A binder to this YCII-related domain-containing protein from Chryseolinea faces a surface of mixed chemistry. Nonpolar side chains on helices, strands and loops lie beside charged ones, and covering the former risks stripping water from the latter without offering a partner in return.

Target: MDKKYFVMKLIPPRADFALTMSDAERNVMLQHIEYWKPSLENGKLLVYGPVLDPKGVWGLAIVCVESEDEARALMSKDPALTINTYEMYPMRASVKQ

Starting nanobody: QVQLQESGGGLVQAGGSLRLSCAASGSTFFMFLMGWYRQAPGKQRELLASILLNGATKYADSVKDRFTISRDNAKNTVYLQINSLKPEDTAVYYCNSQAWWSSDGQYDYWGQGTQVTVSS

Predicted starting complex, target first:
């Protein structure tokens, strides 16, 4: 099967979220990081991390999966969704080796 | 793995100043979000100031006119300048780092703390 690439944008509830997280929000974001760890280890998650956008920090994830349904399943199970929202788009990718 | 070491605490007279330092060390390290907290005996740990990798900062209202957070990314160090100290500022001061990525699976790091004691 051909690999399919998707970009995911994790949008915080407010522009200064990273600087102003409550303890509860901080705990959700720690669960979010743990949630993606297996996908990073198995190679489905190619890149993820916070983007230091001057308008406010937001989260980036790029996945390489077999289908759009697989990408949506990964996204929908992320604990971050209790306080954040996602946008997801198909993309074409040139990846190293 | 990331290790944080605070220094610069001590005994100081009311009205005085201290500069606290938090040196970060480890194999692969990205100090995305750094914070300074304090905890007085019998009280909850309190966030005082936070700073992002790009230098953006936020302060608790209780300290915003007296405390300044800064960072030196070349030295992997974060500072808290604490001025016009009052006896109620007496506490253990902790540095925190929330890493976005870690090869050892740990994303939340705390130092052991440095004691600040303000005499009247």
């Amino acid at each position: 099967m051909d690999k399919k690439y998707f970009v995911m944008k994790l949008i915080p509830p407010r522009a200064d979220f990273a600087l102003t997280m409550s303890d509860a929000e901080r705990n959700v974001m720690l669960q979010h990081i743990e949630y993606w760890k297996p996908s990073l280890e198995n190679g489905k998650l190619l890149v993820y991390g916070p983007v230091l956008d001057p308008k406010g920090v937001w989260g980036l994830a790029i996945v390489c999966v077999e289908s759009e349904d697989e990408a949506r399943a990964l996204m929908s199970k992320d604990p971050a969704l209790t306080i954040n929202t996602y946008e997801m788009y198909p993309m074409r990718a040139s990846v190293k080796q | 793995q990331v290790q944080l070491q605070e220094s610069g605490g001590g005994l100081v007279q009311a009205g005085g100043s201290l500069r606290l330092s938090c040196a970060a060390s480890g194999s692969t390290f990205f100090m995305f979000l750094m914070g300074w907290y304090r905890q007085a005996p019998g009280k909850q740990r309190e966030l005082l100031a936070s700073i992002l990798l790009n230098g953006a900062t936020k302060y608790a209202d209780s300290v915003k006119d007296r405390f300044t957070i800064s960072r030196d990314n070349a030295k992997n160090t974060v500072y808290l300048q604490i001025n016009s100290l009052k006896p109620e500022d007496t506490a253990v001061y902790y540095c925190n780092s929330q890493a976005w990525w870690s090869s050892d699976g740990q994303y939340d790091y705390w130092g052991q703390g440095t004691q600040v004691t303000v005499s009247s």

Numbering runs sequentially along each chain, not by an antibody scheme. All structures and binding outcomes are predictions, computed from models of the interface rather than measured. Edits are made in the binder, on the best design so far, called the template.

## Design 1: A99P/Y107P

In CDR3, A99 grazes target I33, while Y107 rests on target I33 and E34. Engineered into the template, A99P/Y107P loosens predicted binding. Neither proline holds a steady contact, the pose shifts, and hydrogen bonds to target L19 and R26 disappear. Losing the tyrosine ring is a plausible cost.

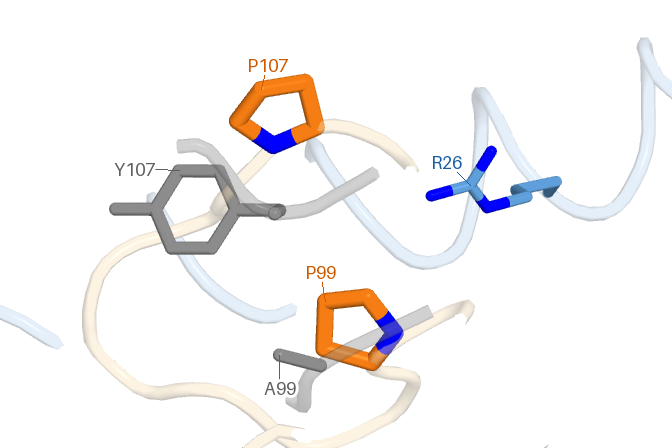
Y107P and A99P near target R26, with old side chains gray, new ones orange and target residues blue. The close-ups each come from a single predicted structure, whose polar contacts are dashed; some don't hold up in repeat predictions, and the text doesn't count them.

## Design 2: N54L/G105W

N54 in CDR2 touches target L52, and G105 in CDR3 skims target E34 and K37. Grafting N54L/G105W onto the template greatly loosens its predicted grip. No reliable pose emerges, so the cause is uncertain, though tryptophan may overcrowd a glycine's place.

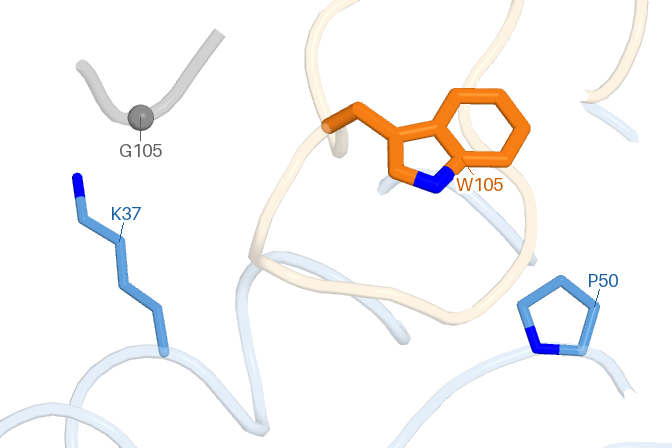
G105W with target K37 and P50.

## Design 3: Q98I/D104S

In CDR3, Q98 lies against target L30, and D104 has no lasting partner. The Q98I/D104S change is predicted to hurt binding badly. The model finds no dependable pose. A branched, nonpolar isoleucine may suit the neighborhood of target R26 poorly.

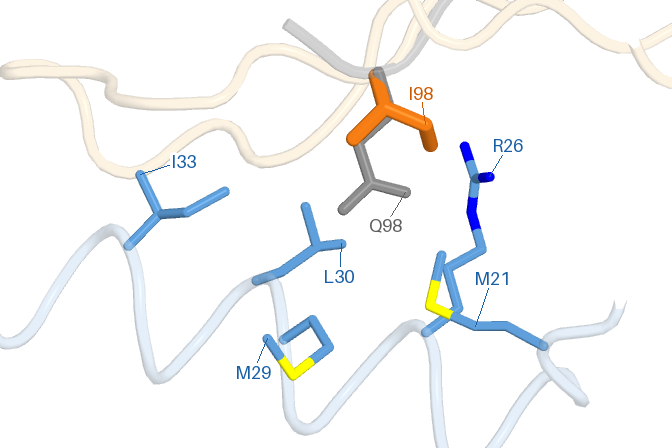
Q98I with target R26, L30 and I33.

## Design 4: L52F/L53P

Binder L52 in CDR2 contacts target L19 and V57, and binder L53 meets the target's own L52. With L52F/L53P, predicted affinity falls. The pose shifts, placing the phenylalanine on target L52, D53 and P54, while binder F32 loses target P50 and L52. The new packing apparently fails to repay the old.

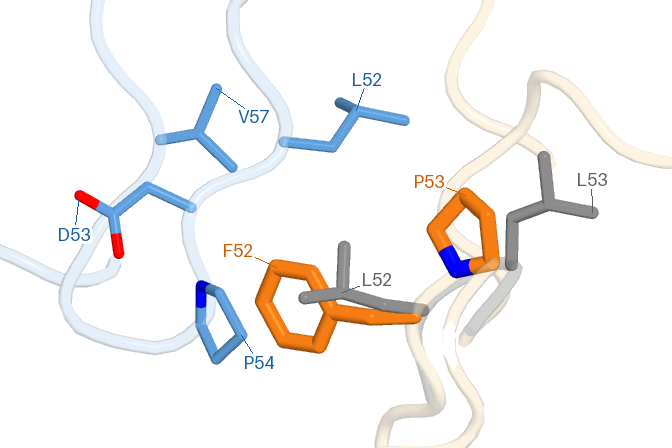
L52F and L53P with target L52, D53, P54 and V57.

## Design 5: L52P/L53V

The same two leucines, lying on target L19, V57 and L52, become smaller residues. With L52P/L53V introduced, predicted affinity drops steeply. No pose is trustworthy. Shorter side chains may fall short of the nonpolar patch, and proline may distort the loop.

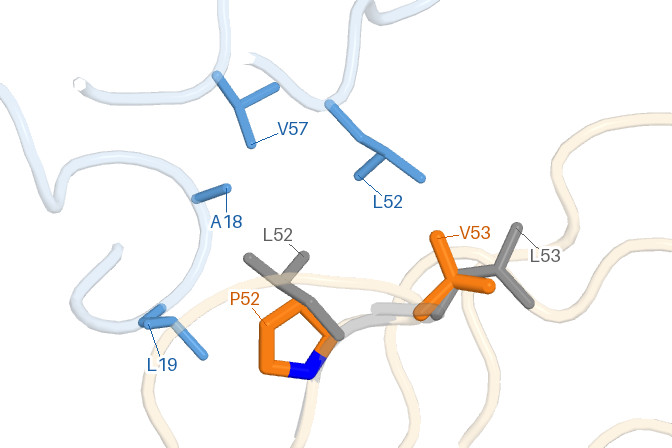
L52P and L53V with target A18, L19, L52 and V57.

## Design 6: L33V/L52T

L33 in CDR1 brushes target A18 and M21, while binder L52 covers target L19 and V57. Built into the template, L33V/L52T greatly weakens predicted binding. The complex has no convincing pose. Both replacements are shorter and beta-branched, so they may leave gaps.

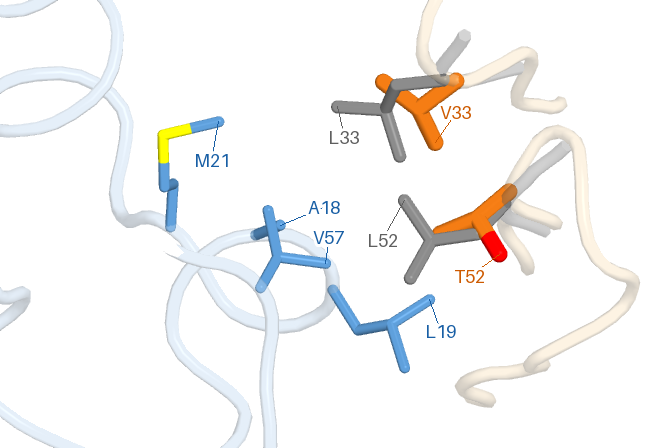
L52T and L33V with target A18, L19, M21 and V57.

## Design 7: L52E/D108N

Binder L52 sits on target L19 and V57, and D108 in CDR3 forms a salt bridge with target R26 and touches L30. Grafting on L52E/D108N sharply loosens the predicted grip. Without a reliable pose, two explanations stay open: a charge placed against hydrocarbon, and a charge removed from an ion pair.

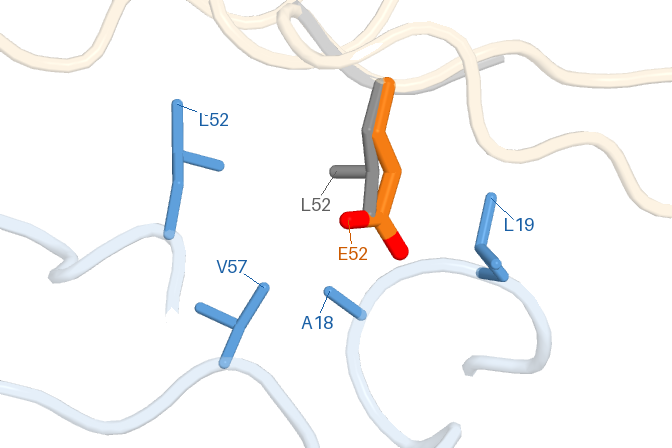
L52E with target A18, L19, L52 and V57.

## Design 8: A99P

Here A99, with its faint contact to target I33, changes alone. The A99P change is predicted to help binding, and this design becomes the template. Proline makes no steady contact, but the backbones of binder S102 and Y107 gain hydrogen bonds to target K37 and R26, respectively. Binder L52 trades target V57 for A18, and binder S50 and N96 lose hydrogen bonds. Proline may hold CDR3 in a favorable shape, and the comparison points to Y107P as the liability in design 1.

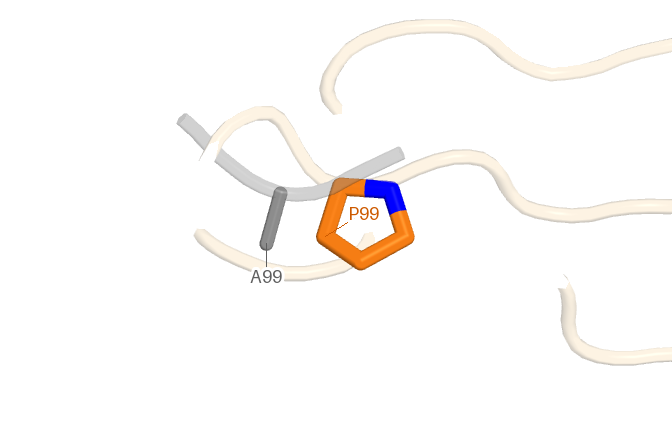
A99P, with no target residue close enough to be drawn.

## Design 9: S102A/Y107S

Besides their backbone bonds to target K37 and R26, these residues supply a tyrosine that lies on target L30 and I33 and hydrogen-bonds to E34. With S102A/Y107S, predicted affinity falls sharply. The pose shifts and all those bonds vanish, leaving the alanine grazing target I33 and the serine L30. Serine probably cannot span the helix as tyrosine does.

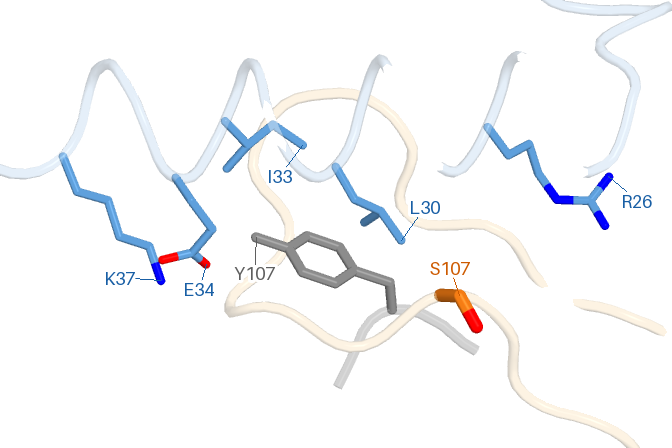
Y107S with target R26, L30, I33, E34 and K37.

## Design 10: F30S/S103R

F30 in CDR1 has no stable target contact, and S103 in CDR3 just reaches target K37. With F30S/S103R introduced, predicted affinity rises, and both edits join the template. Neither new residue adds a contact, but binder W101 gains a hydrogen bond to target Y48. The benefit seems indirect and cannot be assigned to either edit.

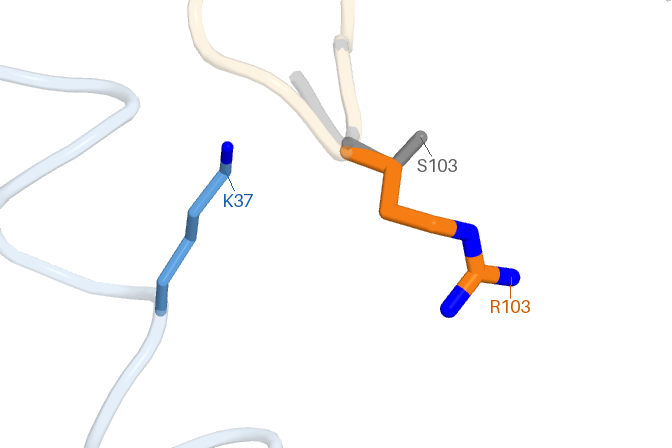
S103R with target K37.

## Design 11: S102Q/D108Q

S102 bonds to target K37 through its backbone, and D108 pairs with target R26. Engineered into the template, S102Q/D108Q loosens predicted binding. Q102 keeps the backbone bond, but neutral Q108 loses the salt bridge. Binder Y107 also gives up target R26 and I33, and W101 its bond to target Y48. The missing charge may unsettle the wider loop.

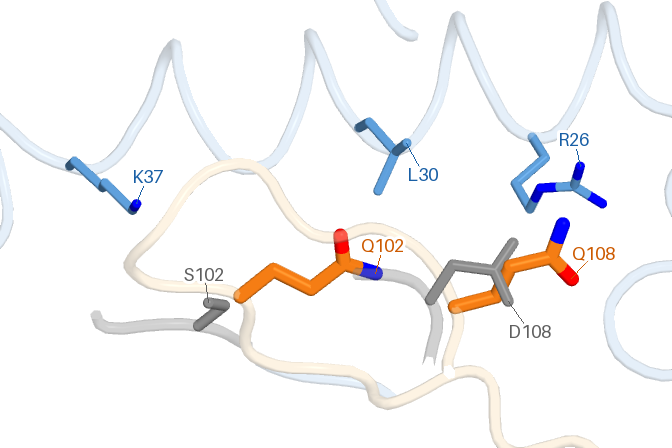
S102Q and D108Q with target R26, L30 and K37.

## Design 12: L33V/S102N

Binder L33 lightly touches target A18 and L19, while S102 holds target K37. Grafting on L33V/S102N greatly loosens the predicted grip. Valine settles on target A18, but the pose shifts, N102 loses target K37, and binder Q98 loses its hydrogen bond to target R26. A new salt bridge between binder R45 and target D23 apparently cannot offset the disturbance to CDR3.

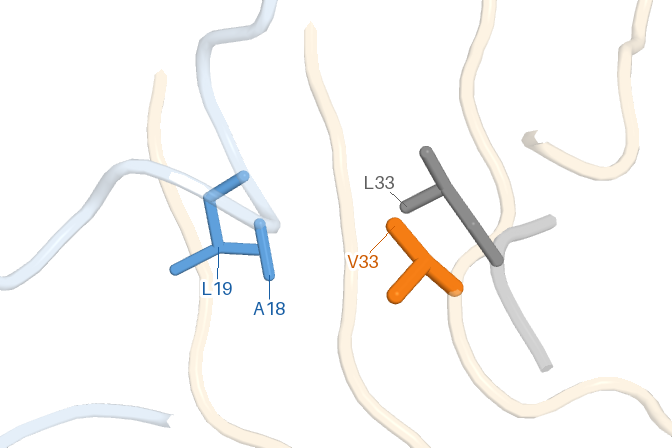
L33V with target A18 and L19.

## Design 13: W100G

W100 in CDR3 lies over target G49 and P50. The W100G change is predicted to hurt binding severely. No credible pose remains, and this single edit bears the whole loss. Target G49 has no side chain, so the indole probably fits close against the strand, a fit that a binder glycine cannot supply.

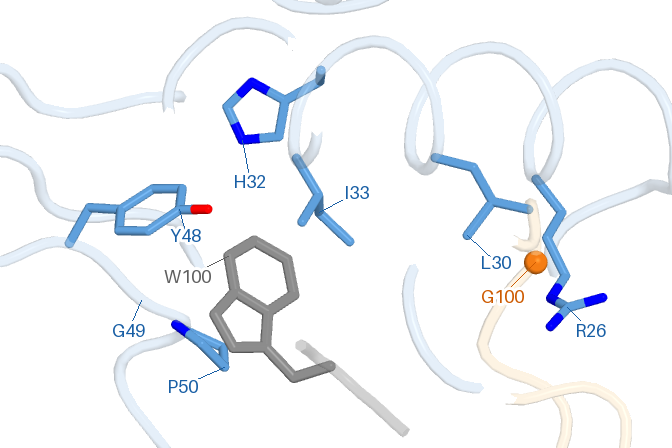
W100G with target I33, Y48, G49 and P50.

## Design 14: N54T/S102I

N54 now only skims target L52, D53 and V57, and S102 bonds to target K37. With N54T/S102I, predicted affinity falls steeply. Threonine gains packing on target L52, but isoleucine loses the backbone bond, and the hydrogen bonds from W101 to target Y48 and Y107 to target R26 also go. Since glutamine kept the K37 bond while alanine, asparagine and isoleucine did not, loop shape may matter more than size here, though each came with a second edit.

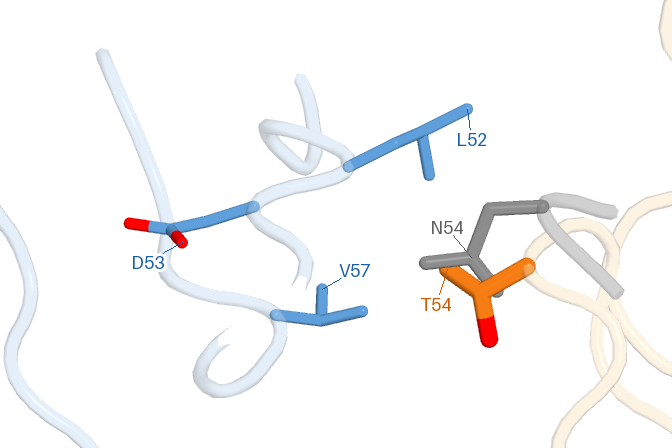
N54T with target L52, D53 and V57.

## Design 15: L33Q/W100Y

Binder L33 borders target A18 and L19, and W100 covers target G49 and P50. With L33Q/W100Y introduced, predicted affinity drops sharply. There is no dependable pose. Tyrosine may cover too little of the strand, or glutamine may be too polar for its surroundings.

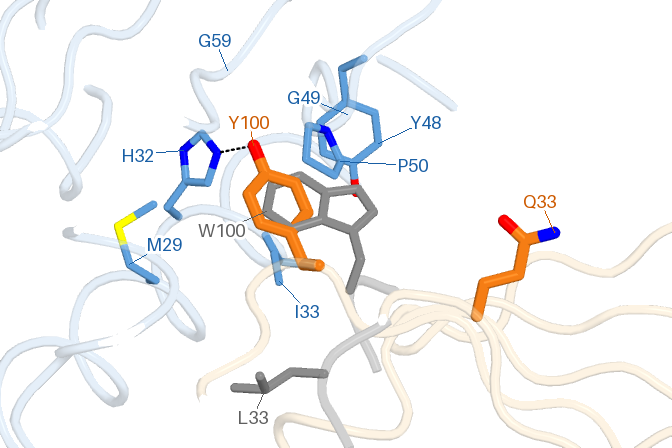
W100Y and L33Q with target I33, Y48, G49 and P50.

## Design 16: F32L/L52W

F32 in CDR1 rests on target P50 and L52, and binder L52 on target A18 and L19. Built into the template, F32L/L52W greatly weakens predicted binding. The model settles on no reliable pose. Leucine may lack the flat face that suits a proline ring, while tryptophan may crowd CDR2.

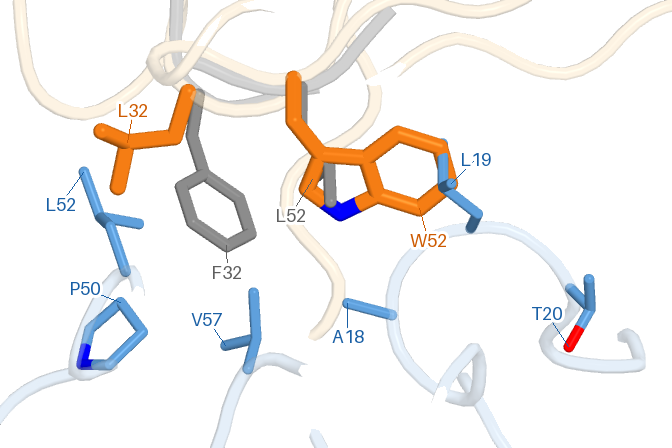
L52W and F32L with target A18, L19, P50 and L52.

## Design 17: F32W/L53F

F32 contacts target P50 and L52, and binder L53 shares the latter. Grafting on F32W/L53F improves the predicted grip, and the pair enters the template. W32 keeps both contacts and reaches target V57, F53 stays on target L52, and binder W101 adds target I33. Binder L52 loses target L19, and binder K58 loses target T20. Larger rings plausibly cover this nonpolar patch more fully, though neither edit is tested alone.

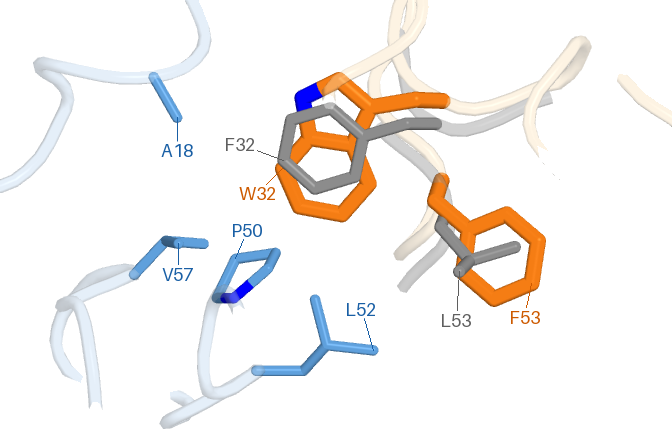
F32W and L53F with target A18, P50, L52 and V57.

## Design 18: L52T/Y107R

Binder L52 touches target A18, while Y107 spans target L30, I33 and E34 and hydrogen-bonds to R26 and E34. The L52T/Y107R change is predicted to hurt binding greatly. No trustworthy pose results. Arginine could in principle pair with target E34, but it lacks the ring and brings positive charge near target R26 and K37. Threonine may also contribute.

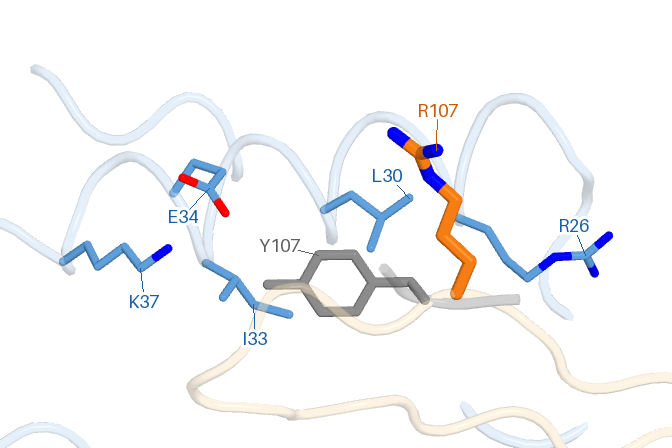
Y107R with target R26, L30, I33, E34 and K37.

## What the target wants

The best design overall is design 17, carrying F30S/F32W/L53F/A99P/S103R. Its interface is modeled with confidence, and its predicted binding is far better than the starting nanobody's.

Final sequence: QVQLQESGGGLVQAGGSLRLSCAASGSTFSMWLMGWYRQAPGKQRELLASILFNGATKYADSVKDRFTISRDNAKNTVYLQINSLKPEDTAVYYCNSQPWWSRDGQYDYWGQGTQVTVSS

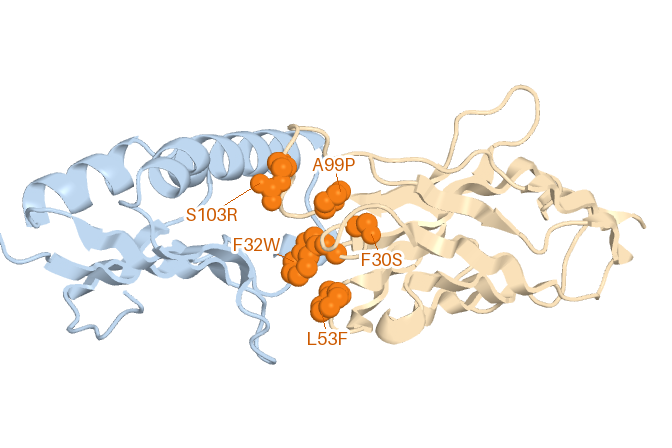
The final complex, with the target pale blue, the binder pale orange and side chains that differ from the start as orange spheres.

The predictions favor broad aromatic side chains on the target's nonpolar surfaces. Binder W100 covers target G49 and P50, while W32 and F53 share the patch formed by target P50, L52 and V57. Along the helix, binder W101 meets target I33 and K37 and bonds to the nearby Y48, and Y107 covers L30 and I33 while bonding to E34.

They also favor polar partners for the target's charges: binder Q98 and the Y107 backbone for target R26, and the S102 backbone for target K37. Proline at binder position 99 seems to support this arrangement. Aspartate at 108 is worth keeping, although its salt bridge is not among the final contacts. Binder L52 and K58 meet target A18 and L19, respectively.

The clearest things to avoid are stripping the ring from binder position 100 and putting proline at 107. Every design that replaces binder L33, L52 or S102 is also predicted to bind worse, but those edits always come in pairs, so their individual costs remain uncertain.